Student: The target is H/ACA ribonucleoprotein complex subunit 2, part of a complex that makes pseudouridine in RNA. What is the site like?

Tutor: It spans helices and nearby loops, mixing charged side chains with leucines, a proline and a tryptophan.

Student: Here is the target: MDNKKGEKTEEKSRAWPKADNQMQKQILDLCNQAVLYKQLKKGANESTKSLNRGVADLIILAADTEPLEIILHLPLLCEDKNVPYVYVGKQADLGRACGVSRNIVAAVILHHPDSQLQSQINEMKDKVEQLLL

And the starting binder, a nanobody numbered sequentially along its chain: QVQLQESGGGLVQPGGSLRLSCAASGFTFYDYFMSWVRQAPGEGREWVSSIRRITGKTYYADSVKGRFTIARDNVKNTLYLLMDSLKSDDTAVYYCARRDIYYPEYDSWGQGTQVTVSS

Backbone model:
């Protein structure tokens, strides 16, 4: 969050870091491609499992999750596992990007050694890591 | 109460070295993202370096990369900045700052320690 002020209580949310509009589109596009390559798991539980198994490359969270506390363990676990994480604005958009009609509060992009997506995943990981500084 | 106390600043010639320390108390040091930020006279604050709480991954501004090393000792609750190959442009007050992982803003700052690089 920059030091800009002018919005309500949402600027004090623990849903940080949040992608800007352009970055969010890129993240959601990457999620959609990861579904096609079978490199995406949906949900907070699957994200937790993937982190613990060491196969998570990137965690995507929905900032409008209510209550937010149901996903707040994921940033902590990501920090422990050195995995980048980022919020997109809406769980509906994340669900759509993941190929389902339901809301999704968390998703994980998986590491596959021979992935055709590896360069795109790595590029996004680098961009997200800069937000986490 | 949260306290961050910097030390180790001083006057040094160009090409010299200094080691800054930041003693932390009043909070669980281990839980926080820690950074060094500097402020030259008449300038705004400039981020210098950060280190993550668990993995110890480090980050540096381009202006100091390769010359400065950040480290943390979670047993002694101390943050360090080893500064090598100092230049006159490095003259500034150096601040230690902490950040909760859930928020972008630094929520506590030390008093600062002066580093002066002069021939």
């Amino acid at each position: 969050m920059d030091n800009k002020k002018g919005e309500k209580t949402e600027e004090k949310s623990r849903a940080w870091p949040k992608a800007d509009n352009q970055m969010q589109k890129q993240i959601l596009d990457l999620c959609n491609q990861a579904v096609l390559y079978k490199q995406l798991k949906k949900g907070a539980n699957e994200s937790t499992k993937s982190l613990n198994r060491g196969v998570a490359d990137l965690i995507i969270l929905a900032a409008d999750t209510e209550p937010l506390e149901i996903i707040l363990h994921l940033p902590l676990l990501c920090e422990d596992k050195n995995v980048p994480y980022v919020y997109v604005g809406k769980q509906a958009d994340l669900g759509r990007a993941c190929g389902v009609s339901r809301n999704i509060v968390a998703a994980v992009i998986l590491h596959h050694p021979d992935s055709q997506l590896q360069s795109q995943i790595n590029e996004m990981k680098d961009k997200v890591e800069q937000l986490l500084l | 109460q949260v306290q961050l106390q910097e030390s180790g600043g001083g006057l040094v010639q160009p090409g010299g070295s200094l080691r800054l320390s930041c003693a932390a108390s009043g909070f669980t040091f281990y839980d926080y993202f820690m950074s060094w930020v500097r402020q030259a006279p008449g300038e705004g604050r400039e981020w210098v370096s950060s280190i993550r709480r668990i993995t110890g991954k480090t980050y540096y501004a381009d202006s100091v990369k390769g010359r400065f090393t950040i480290a943390r000792d979670n047993v002694k609750n101390t943050l360090y900045l080893l500064m090598d190959s100092l230049k006159s442009d490095d003259t500034a007050v150096y601040y230690c700052a902490r950040r909760d992982i859930y928020y972008p803003e630094y929520d506590s700052w030390g008093q600062g320690t002066q580093v002066t690089v002069s021939s």

Tutor: The structures are predictions and every binding outcome is inferred from them, so nothing here is measured. Each mutant builds on the best design so far.

Student: Binder Arg52 forms a salt bridge with target Glu79, and binder Ile101 rests against target Leu76 and Glu79. What does R52V/I101Y do?

Tutor: Computed binding goes down sharply, and no reliable complex emerges. Losing the charge pair or crowding the surface with tyrosine could each be responsible.

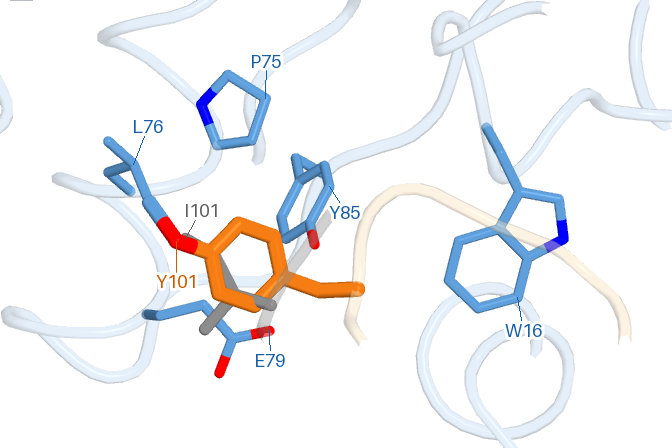
I101Y near target Trp16, Pro75, Leu76, Glu79 and Tyr85, with the old side chain gray, the new one orange and target residues blue. In every panel, a dashed line is a polar contact in that particular model; the discussion ignores those that don't recur across predictions.

Student: What about K57E/R99I? Binder Lys57 pairs with target Glu129, while binder Arg99 touches target Trp16 and hydrogen-bonds to the target's Leu132 backbone.

Tutor: This mutant is expected to be a far weaker binder, with no dependable placement. Glutamate may repel target Glu129, and isoleucine's side chain cannot donate a hydrogen bond.

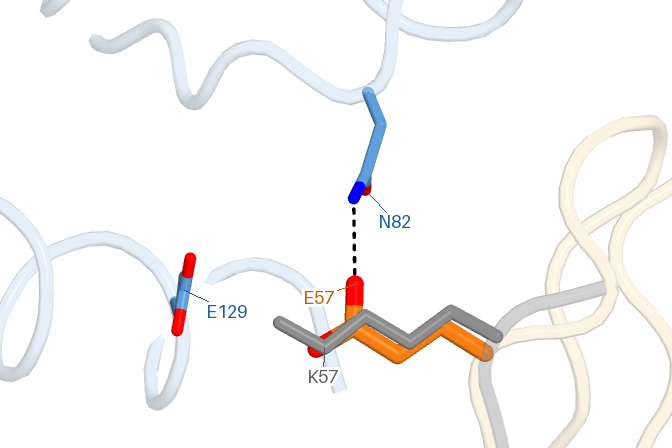
K57E beside target Asn82 and Glu129.

Student: Binder Thr55 touches target Asn82. Binder Tyr102 lies against target Arg14, Leu72 and Pro75, hydrogen-bonding to that leucine's backbone. How does T55G/Y102H fare?

Tutor: Computed binding goes down. The glycine has no stable contact, and the histidine keeps target Arg14 and Pro75 but loses Leu72. Binder Arg99 gains a hydrogen bond to the target's Leu133 backbone but leaves Trp16. Reduced packing may explain the drop.

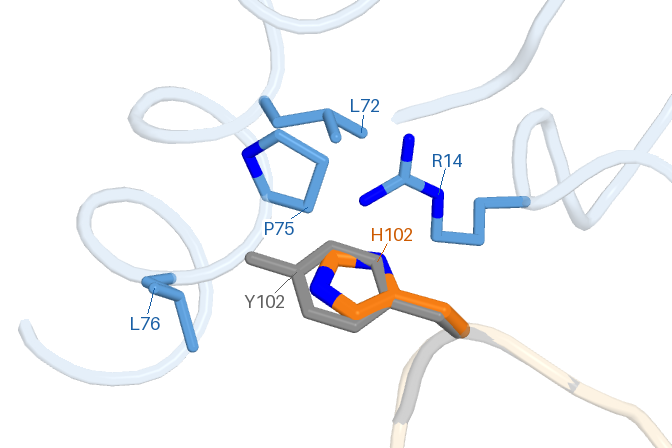
Y102H among target Arg14, Leu72, Pro75 and Leu76.

Student: And Y102E alone, at that same tyrosine?

Tutor: A much weaker binder is expected, and its position is uncertain. A carboxylate probably suits the nonpolar leucine and proline surface poorly, even with target Arg14 nearby.

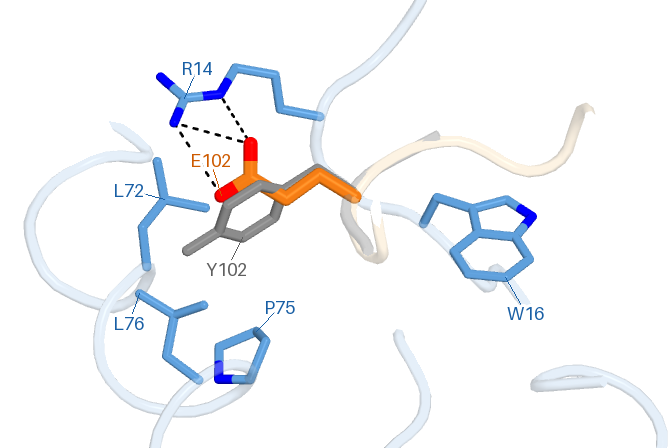
Y102E with target Arg14, Trp16, Leu72, Pro75 and Leu76.

Student: R52Y/E105L replaces the arginine paired with target Glu79, plus binder Glu105, which has no consistent partner. What happens?

Tutor: Computed binding falls steeply, leaving no trustworthy pose. Both mutants that remove binder Arg52 point toward its salt bridge mattering, though neither isolates it.

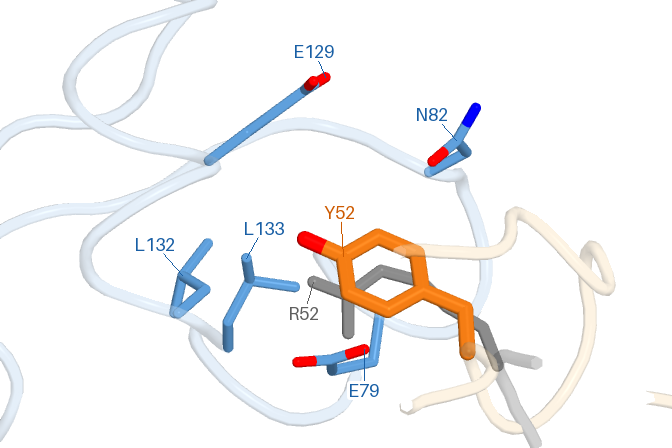
R52Y near target Glu79, Asn82, Glu129, Leu132 and Leu133.

Student: Y102F takes the hydroxyl off the tyrosine that hydrogen-bonds to target Leu72. Does that matter?

Tutor: Computed binding is essentially unchanged, so the starting design stays. Phenylalanine loses the bond, keeps the packing and adds target Leu76. The six-membered aromatic ring seems to matter more than the hydroxyl.

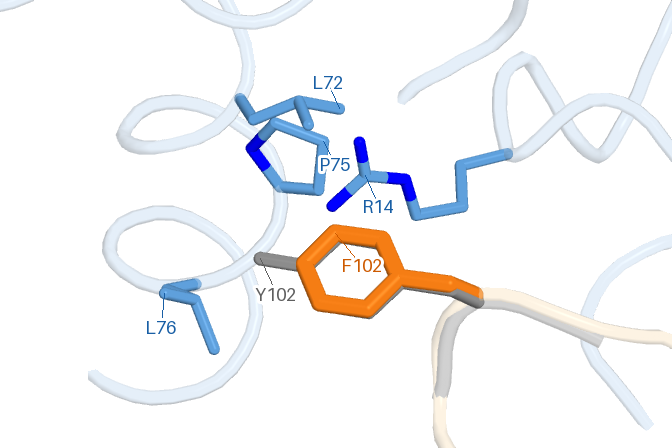
Y102F among target Arg14, Leu72, Pro75 and Leu76.

Student: What does T55Y do to the threonine touching target Asn82?

Tutor: Computed binding goes up, making this the best design so far. The tyrosine lies against target Asp80, and binder Arg99 gains a hydrogen bond to the target's Leu133 backbone. Either might contribute.

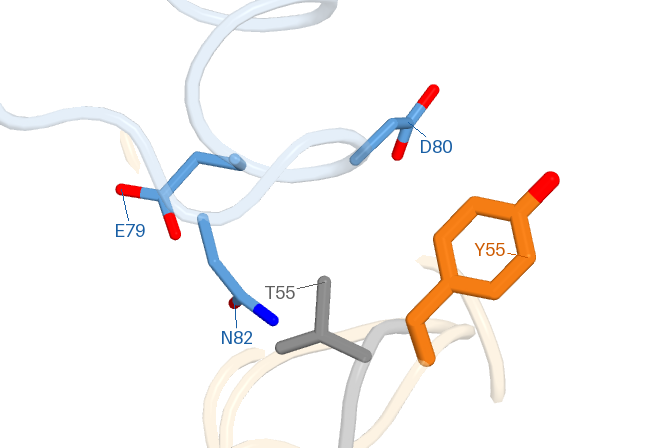
T55Y beside target Glu79, Asp80 and Asn82.

Student: Binder Arg99 now meets target Trp16 and the backbones of Leu132 and Leu133. What about R99Y?

Tutor: It is expected to be a far weaker binder, and no convincing complex is modelled. This mutation isolates the arginine, whose reach and multiple hydrogen-bond donors probably serve those backbone oxygens as tyrosine cannot.

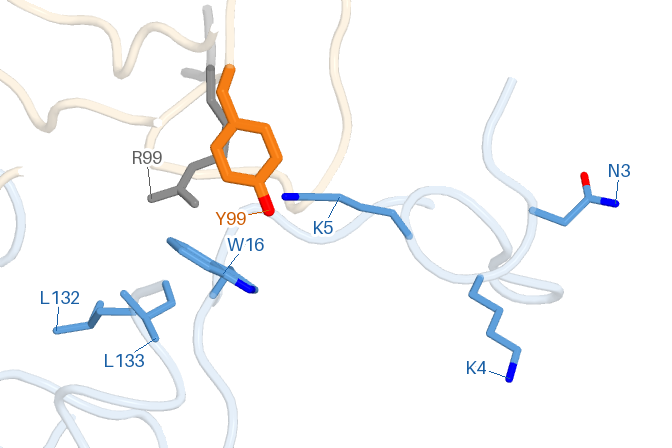
R99Y with target residues including Trp16, Leu132 and Leu133.

Student: Binder Arg53 touches target Glu79 and forms a salt bridge with target Asp80. How does R53H compare?

Tutor: Computed binding drops. Histidine keeps the Glu79 contact but loses the bridge, plausibly because it is shorter and mostly uncharged.

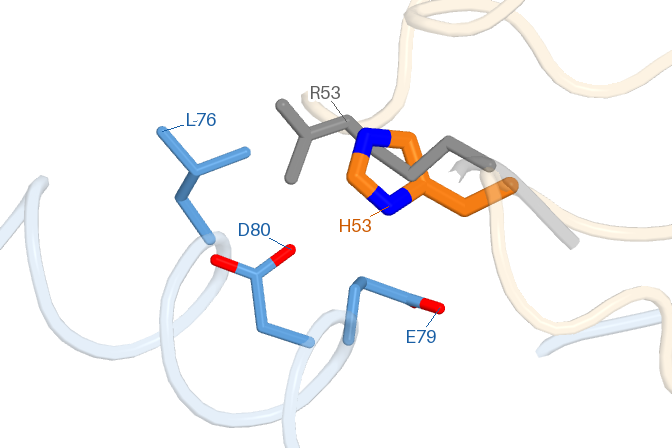
R53H near target Leu76, Glu79 and Asp80.

Student: Binder Ile54 grazes target Asp80, and binder Tyr55 rests on it. What comes of I54A/Y55S?

Tutor: A stronger binder is expected, and both mutations carry forward. Alanine still only grazes Asp80, and serine has no persistent contact. However, binder Arg52 gains a hydrogen bond to the target's Leu132 backbone, and binder Arg53 reaches target Leu76. Smaller side chains may let this loop, CDR2, settle closer.

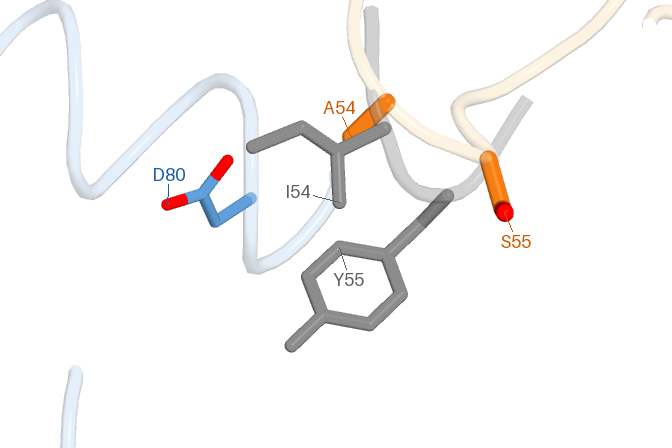
I54A/Y55S beside target Asp80.

Student: And F29I/A54G? Binder Phe29 has no lasting target contact, and binder Ala54 just brushes target Asp80.

Tutor: Computed binding rises, so this becomes the best design so far. The isoleucine makes no stable contact, and the glycine only skims target Glu79 and Asp80. Binder Ser55 now hydrogen-bonds to the target's Glu79 backbone through both its backbone and its hydroxyl, and binder Arg52 packs against target Leu132. Glycine's flexibility may permit this fit, but the two mutations share the credit.

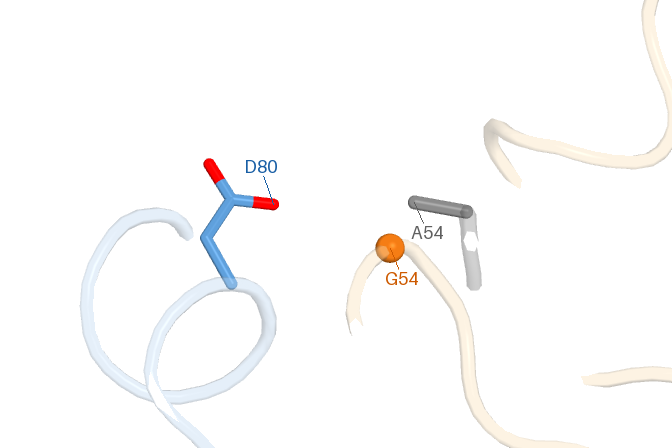
A54G beside target Asp80.

Student: Besides making those bonds, binder Ser55 touches target Asn82. Binder Tyr102 covers target Arg14, Leu72, Pro75 and Leu76. What does S55G/Y102H give?

Tutor: Computed binding goes down. Glycine keeps the backbone bond to target Glu79 and adds one to Asn82, but the hydroxyl's bond is gone. Histidine retains only target Arg14. Either loss could matter.

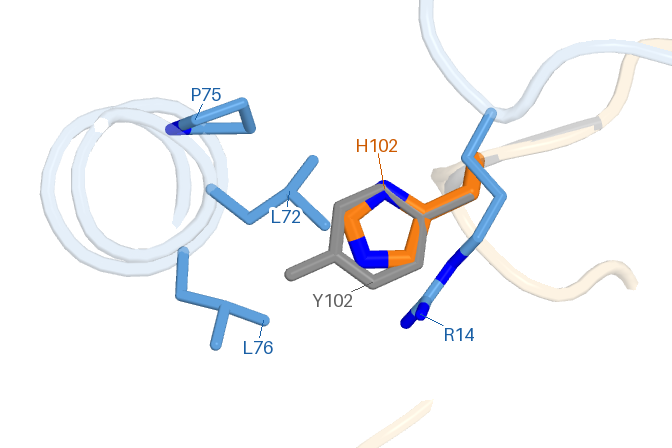
Y102H with target Arg14, Leu72, Pro75 and Leu76.

Student: G54I/S55T restores the starting residues in place of that lightly touching glycine and hydrogen-bonded serine. What follows?

Tutor: The mutant is expected to be a weaker binder. Both residues merely brush the target, the bonds to its Glu79 backbone vanish, and binder Arg52, Arg53 and Lys57 each lose some packing. These branched side chains may hinder the loop's close fit.

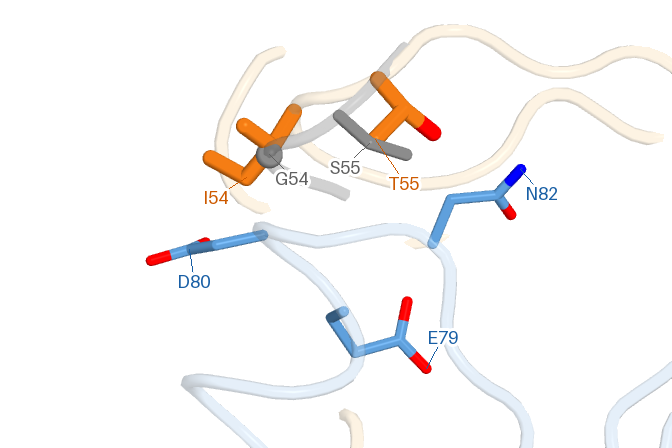
G54I/S55T near target Glu79, Asp80 and Asn82.

Student: Binder Pro104 sits against target Trp16. How about P104V?

Tutor: Computed binding declines. Valine still touches the tryptophan, so the contacts don't explain it. Perhaps proline's rigidity helps shape CDR3.

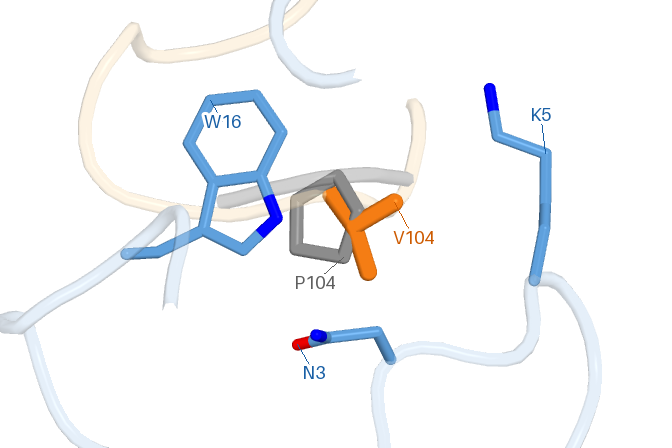
P104V with target Asn3, Lys5 and Trp16.

Student: Binder Arg52 holds target Glu79 and Leu132, while binder Gly54 skims target Glu79 and Asp80. What does R52K/G54R do?

Tutor: A weaker binder is expected. The lysine forms a salt bridge with target Glu129, and the new arginine with target Asp80. However, the bridge to target Glu79, the contacts with target Leu132 and binder Ser55's hydrogen bonds to Glu79 disappear. New charge pairs apparently cannot make up for the lost fit.

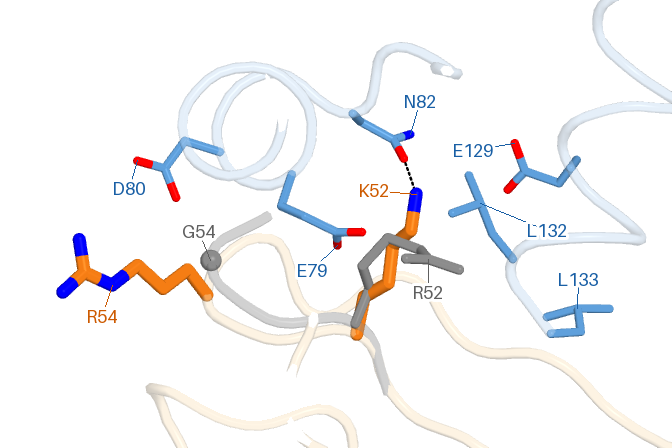
R52K/G54R among target Glu79, Asp80, Asn82, Glu129, Leu132 and Leu133.

Student: Which design is best overall?

Tutor: The one carrying F29I/I54G/T55S, expected to be a far stronger binder than the start: QVQLQESGGGLVQPGGSLRLSCAASGFTIYDYFMSWVRQAPGEGREWVSSIRRGSGKTYYADSVKGRFTIARDNVKNTLYLLMDSLKSDDTAVYYCARRDIYYPEYDSWGQGTQVTVSS

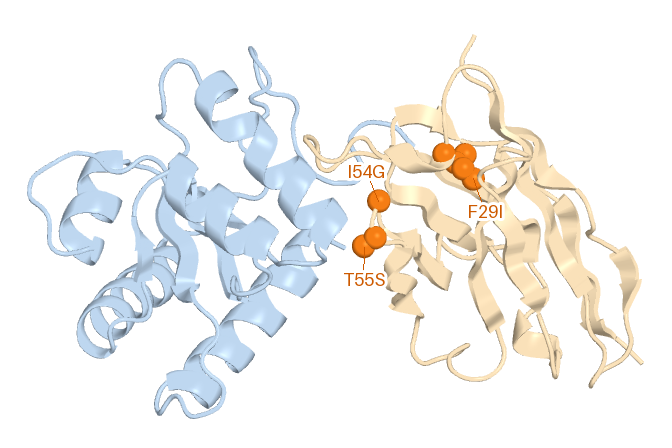
The final complex, with the target pale blue, the binder pale orange and side chains that differ from the start as orange spheres.

Student: So what does this target want from a binder?

Tutor: The predictions favor a positive CDR2, with binder Arg52, Arg53 and Lys57 facing target Glu79, Asp80 and Glu129, respectively. Between them, they favor small Gly54 and Ser55, with the serine bonding to the target's backbone, although tyrosine at 55 also improves on threonine.

In CDR3, they favor binder Arg99 for the target's Leu132 and Leu133 backbone, tyrosine or phenylalanine at 102 for the patch around target Pro75, and proline at 104 against target Trp16. Binder Phe33, Tyr59 and Tyr103 also make contacts but are untested.

They argue against replacing those arginines, putting glutamate at 102, or pairing isoleucine and threonine at 54 and 55. Histidine at 102 also looks unfavorable, though it never appears alone.